# Side-chain replacements in a minibinder for Twinfilin-1

The starting design is a helical, 94-residue minibinder that sits against a helix of Twinfilin-1, an actin-binding protein, and reaches the loops nearby.

Target sequence: MQNSCVQVQTDISVDTKQQTLQGVAFPIHKDAADALAHFKEKRINYVQLEIDVEKEMIRLCSTEPTELKDLPKRVPKDSPRYHFFLYKHSHEGDYLESTVFIYSMPGYKCSIRERMLYSSCKNNLIDMVETKLQIEIEKKVRDEDVVIHT

Starting binder: SDEALEAQLTNETLRHLFRDLRNFFDQLIAIAEKYGISTSKLRELKPIKLALLVTGKGAEEGDRALKSLRRFVREVGNPEIIRVYENFYNVRLQ

Backbone model:
């Protein structure tokens, strides 16, 4: 199953390769799912999520209104996070709002346990959000390749 | 031993991650042996990273170990090792 999409430019070209590992699938807590539903309706422009390893769930951290310039301030210094952000931009004269998924992993302050958990849960979270919540993610960004400007 | 370390984890998801990390290093070591590349750095880093996964602590030590591993992979430049590294971490090395 892995690497069957190796020639697919849209999934591979964003510095993301399909892992050889089976991912970990944690359910999305109801508060997080509700926030993502509001995000889909564009009633809020930002959702921050974290993993609760003890309850094996993905839970809501924040829905604080966020501008592009604020994103670096939303990234914790000592914990990984998943972010959904509604990016407003112009293309060929049209104003567009694109859903950006951001995966932040602060450097030396995160444990190996946290790094591996977030890396392992990422693809299954994206899959659940796209297929179950039907939120189309136009861009997937990692801290190192950050479009959000540090 | 690896089995004793794994047994300290009561969370089954963490045990799964432990086995994945162990297998990753064992795969790198096997490739390095196949090409006559020194395995000493890999054998040094493997127990360090496994122990840090079990404890959930030592973030600075973990970061140094990751940077050391990345440096090893980059300096060796073996395409098979690079592929395994990039697949495990879901990144592009360059």

Leucines on binder helices 2 and 3 cover the target's Ile112, Arg113, Met116 and Leu117. Binder Thr13 rests on target Val24 and Phe26 and hydrogen-bonds to Glu56, while binder Asp63 lies against target Tyr108 and forms a salt bridge with Arg115. Every structure here, like every gain, loss or tie, is computed rather than measured.

## Thr13→Met/Asp63→Val

What if polar residues on helices 2 and 4 turn hydrophobic? The modelled interaction gets weaker, and the start remains the current lead. The binder cannot be placed reliably, but neither new side chain could keep the old polar bonds to target Glu56 and Arg115.

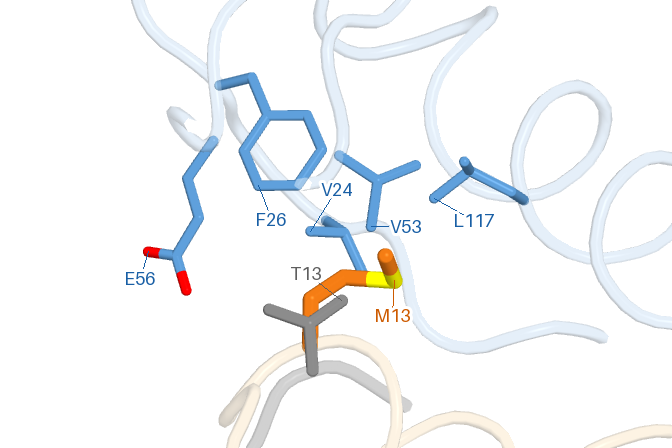
Thr13→Met, with the old side chain gray, the new one orange, and target residues including Val24, Phe26 and Glu56 blue. Dashes in these pictures mark polar contacts in a single prediction; some don't hold up in repeat predictions, and the text doesn't count them.

## Glu12→Arg/Arg92→Phe

How does a charge reversal on helix 2 combine with a ring on helix 5? The modelled interaction becomes far stronger, making this the current lead. Arg92 only grazed target Asp15, whereas Phe92 nestles against target Leu21, Met116 and Ser120. Arg12 brushes target Glu56, where Glu12 had no lasting partner.

The binder shifts, and target Arg115 trades its salt bridge with binder Asp63 for a backbone hydrogen bond involving binder Leu93. Burying the ring plausibly helps, though neither replacement is tested alone.

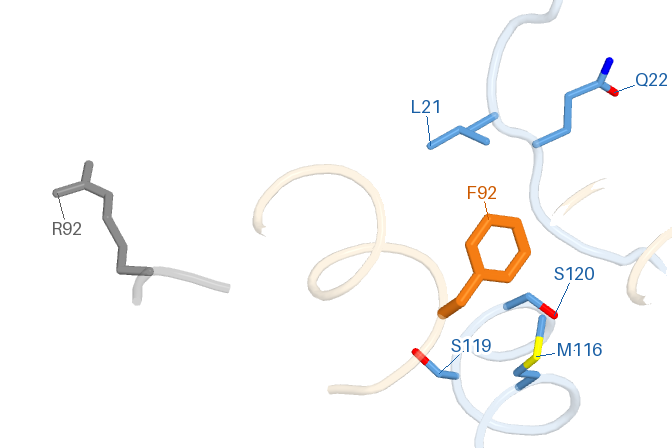
Arg92→Phe beside target Leu21, Met116 and Ser120, with the old binder overlaid on the new placement.

## Thr13→Tyr/Phe88→Met

Does adding a ring to helix 2 and removing one from helix 5 help? No, the modelled interaction is far weaker, with no dependable placement. Tyrosine may crowd threonine's spot by target Val24, Phe26 and Glu56, but Phe88, which skimmed target Leu21 and Met116, could also matter.

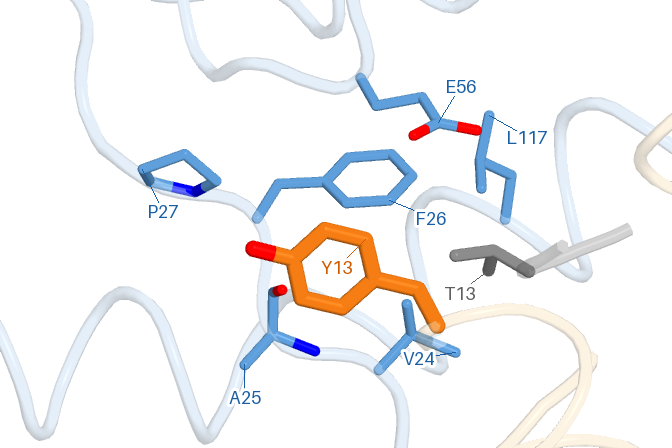
Thr13→Tyr near target Val24, Phe26 and Glu56.

## Gln27→Leu

What does leucine do further along helix 2? It strengthens the modelled interaction and joins the current lead. Gln27 grazed target Lys17, and Leu27 has no consistent partner in this model, so local contacts don't explain the gain. Elsewhere, binder Leu93 adds a backbone hydrogen bond to target Ser119.

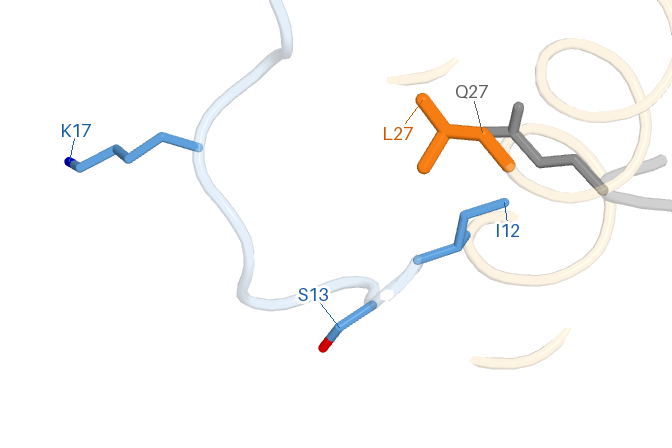
Gln27→Leu with target Ile12, Ser13 and Lys17.

## Ala30→Tyr

And a much larger side chain one turn later? The modelled interaction hardly changes, so alanine stays. Ala30 just reached target Val14, and tyrosine finds nothing lasting to hold.

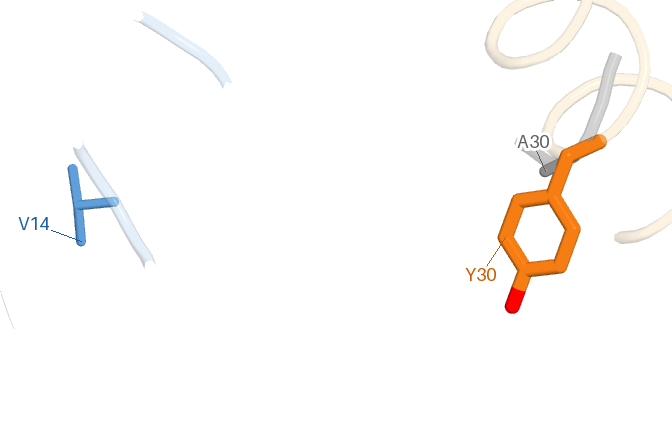
Ala30→Tyr with target Val14.

## Lys49→Leu

What comes of removing a charge from helix 3? The modelled interaction gets stronger, and Leu49 is carried forward. Both side chains only brush target Ile112, though leucine may suit that nonpolar neighbor better.

Elsewhere, binder Leu66 meets target Ile112, and binder Val84 settles against target Gln19 with a backbone hydrogen bond. Binder Gly56 loses its backbone bond to target Ser111, and binder Leu93 its packing against target Arg115.

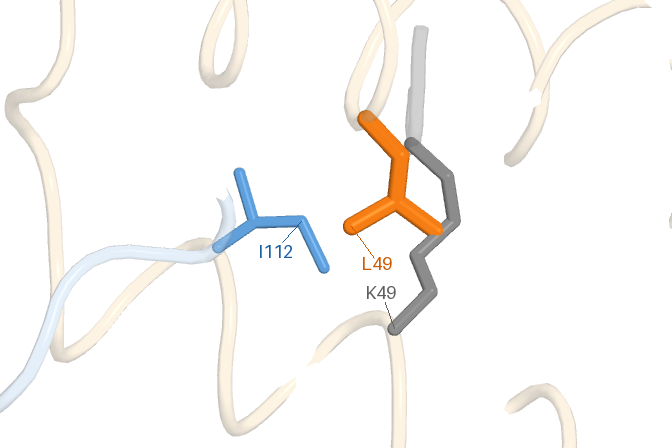
Lys49→Leu beside target Ile112.

## Leu66→Ile

Does moving a side-chain branch on helix 4 matter? The modelled interaction holds level, and leucine stays. Ile66 keeps target Ile112 but lets go of Arg115. Binder Tyr89 and Leu93 gain contacts with that arginine, perhaps compensating.

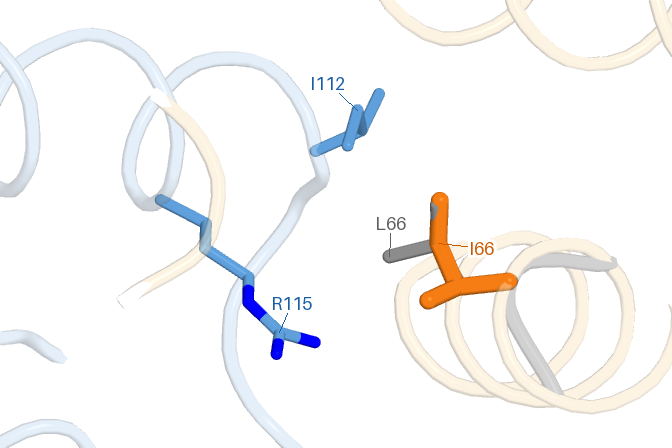
Leu66→Ile near target Ile112 and Arg115, with the old binder overlaid on the new placement.

## Thr13→Phe

How does phenylalanine fare early in helix 2? It weakens the modelled interaction. The ring touches target Val24, Phe26 and Glu56 but cannot make threonine's hydrogen bond, a likely cost. The binder also shifts, losing backbone bonds to target Gln19 and Tyr103.

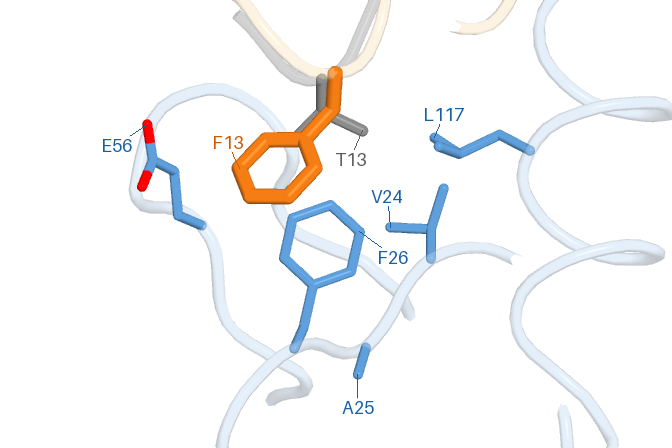
Thr13→Phe among target Val24, Phe26 and Glu56.

## Glu80→Leu

What if an acid on helix 5 becomes hydrophobic? The modelled interaction is much the same, and the current lead stands. Glu80 had no regular partner, and leucine merely grazes target Thr16, probably burying little surface.

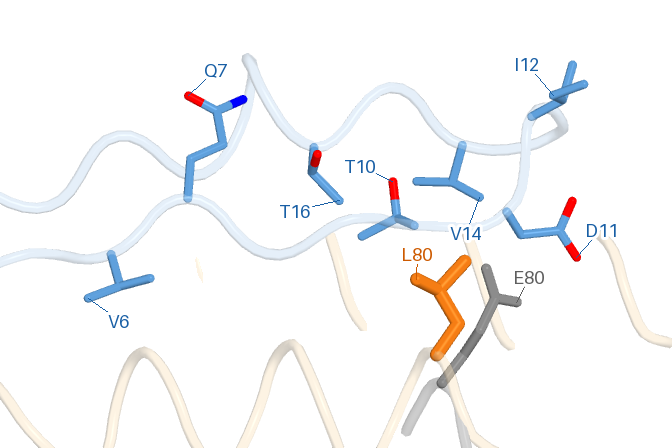
Glu80→Leu with target Ile12, Val14 and Thr16.

## Thr55→Ile/Leu93→Asp

What about isoleucine on helix 3 and an acid in the tail? Together they weaken the modelled interaction. Position 55 skims target Arg113 either way. Asp93 forms a salt bridge with target Arg142, in place of Leu93's backbone bonds to target Arg115 and Ser119.

The binder moves, regaining some contacts on the target helix while its Val84 and Asn87 release target Gln19. The gains apparently fail to cover the losses.

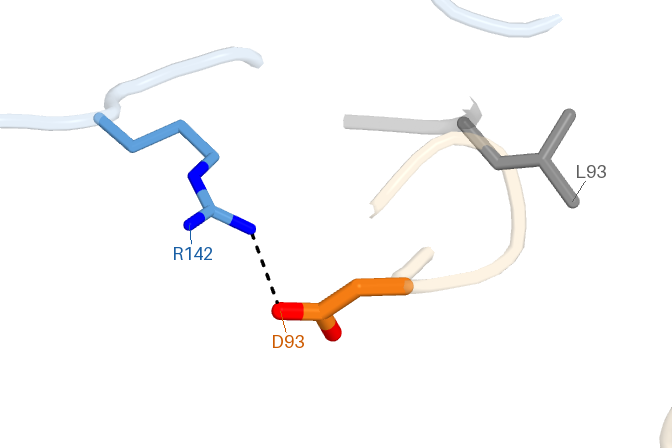
Leu93→Asp beside target Arg142, with the old binder overlaid on the new placement.

## Glu80→Tyr

Does a ring at position 80 change things? The modelled interaction stays about level, so glutamate remains. Tyrosine reaches target Ile12, which glutamate did not, but that contact seems to add little.

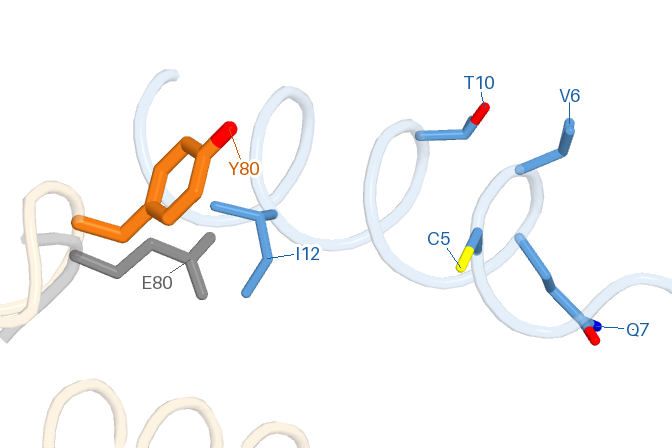
Glu80→Tyr with target Val6, Thr10 and Ile12.

## Ala59→Pro

How does helix 4 respond to proline? There is no appreciable change in the modelled interaction, and alanine is kept. Both lie against target Lys109 and Cys110. Proline is often tolerated at the start of a helix, which may apply here.

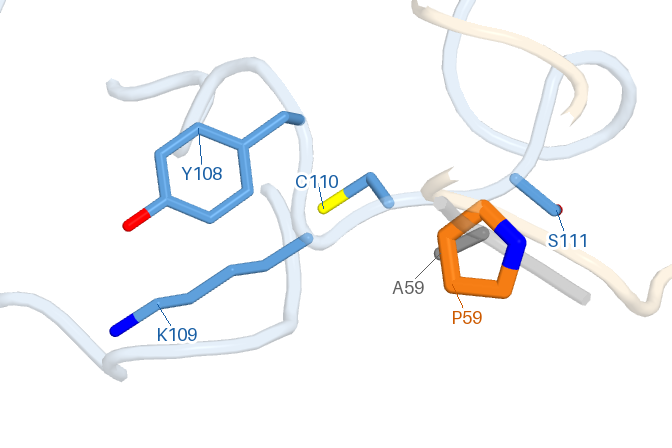
Ala59→Pro beside target Lys109 and Cys110.

## Gly56→Trp/Val84→Ser

What follows from a bulky loop residue and a small polar one on helix 5? A weaker modelled interaction. Trp56, like glycine, only brushes target Ser111 and Arg113. Ser84 grazes target Gln18 and gives up valine's hold on Gln19, which also loses its hydrogen bond to binder Asn87. Those losses are a plausible cause, though tryptophan could also strain the loop.

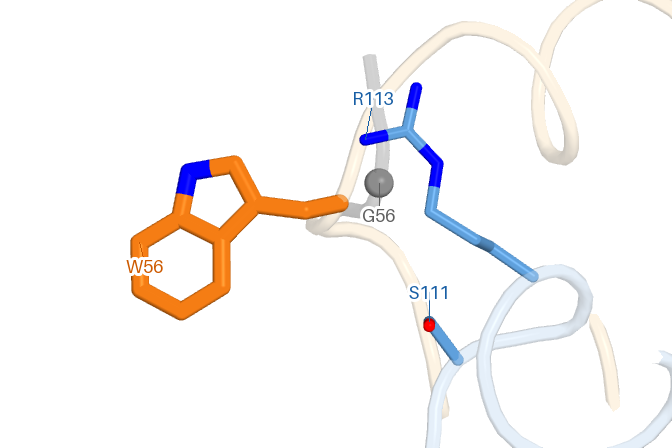
Gly56→Trp near target Ser111 and Arg113.

## Gly56→Lys/Phe92→Asp

What if the same loop and helix 5 each gain a charge? The modelled interaction gets far weaker. Glycine's light touch becomes a lysine pressed against target Arg113, positive beside positive. Asp92 leaves the target's Leu21 and Met116 for a salt bridge with Lys122, and the shifted binder loses its hydrogen bonds to target Gln19. Repulsion and lost hydrophobic burial may both contribute.

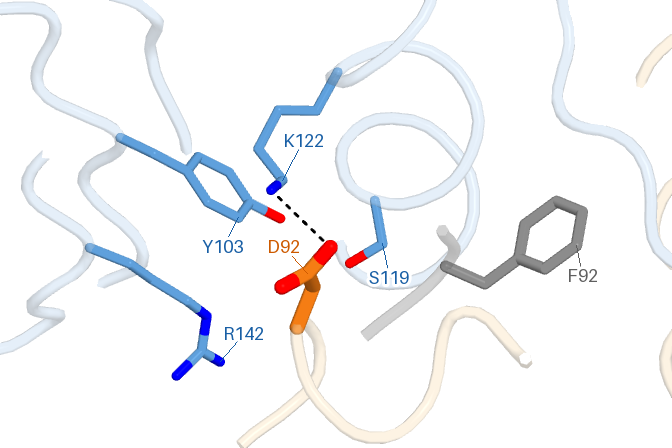
Phe92→Asp with target Tyr103, Ser119, Lys122 and Arg142, with the old binder overlaid on the new placement.

## Leu17→Lys

Can lysine stand in for leucine on helix 2? The modelled interaction weakens. Leu17 covered target Met116 and Leu117, whereas lysine touches target Met116 and Val24, and binder Thr13 loses that valine. A charge is probably costly in such oily surroundings.

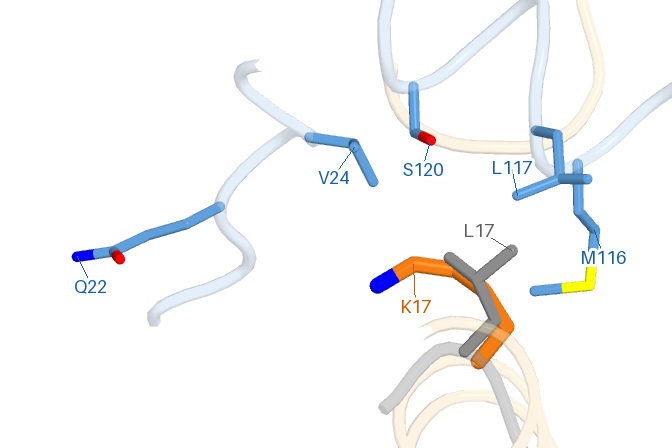
Leu17→Lys among target Val24, Met116 and Leu117.

## Thr13→Ala/Glu80→Asp

What does shortening side chains on helices 2 and 5 do? It leaves the modelled interaction weaker. Ala13 still touches target Val24 and Phe26 but lacks the bond to Glu56, while position 80 remains without a steady partner. The missing hydroxyl is the likelier cause, although this design does not isolate it.

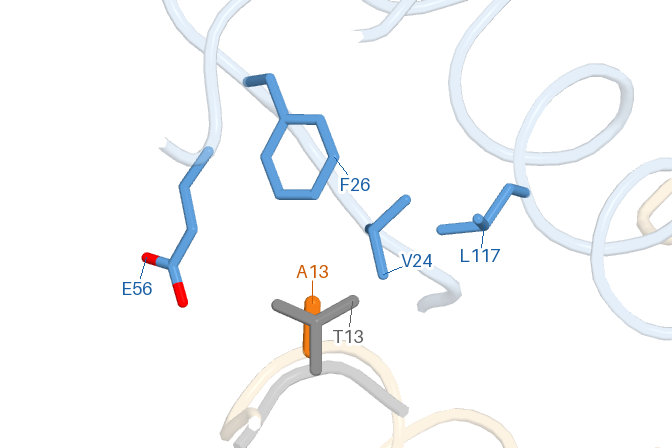
Thr13→Ala near target Val24, Phe26 and Glu56.

## Glu12→Arg/Gln27→Leu/Lys49→Leu/Arg92→Phe

The best design overall carries these four replacements, and its modelled interaction is far stronger than the start's. In its confidently predicted complex, binder Leu27 now rests against target Thr16 and Gln19.

Final binder: SDEALEAQLTNRTLRHLFRDLRNFFDLLIAIAEKYGISTSKLRELKPILLALLVTGKGAEEGDRALKSLRRFVREVGNPEIIRVYENFYNVFLQ

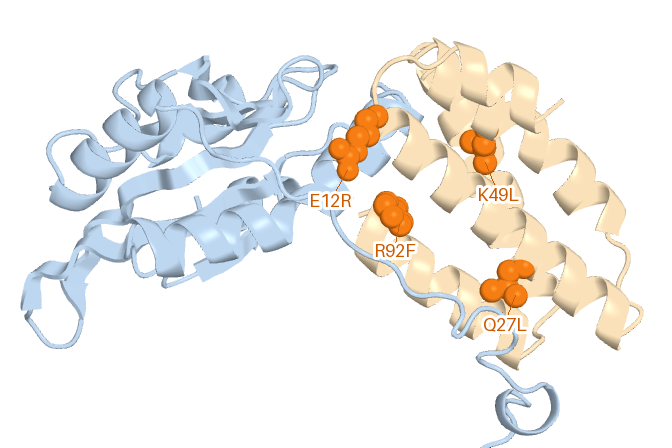
The final complex, with the target pale blue, the binder pale orange and the replaced side chains as orange spheres.

## What Twinfilin-1 wants from a binder

The predictions favor hydrophobic cover over target Leu21, Met116 and Leu117, supplied by binder Leu17, Leu21, Phe88 and Phe92. They also favor leucine over the original polar residues at binder positions 27 and 49. At position 13 they prefer threonine, compact enough to fit against target Val24 and Phe26 while hydrogen-bonding to Glu56.

Binder Val84 and Asn87 at target Gln19, and the tail's backbone bonds to target Arg115 and Ser119, also look worth preserving. The single replacements at binder positions 30, 59, 66 and 80 make little difference.

The predictions argue against a ring at binder position 13 or lysine at 17. On the evidence of paired replacements only, they also discourage aspartate at 92 or 93 and a positive charge beside target Arg113.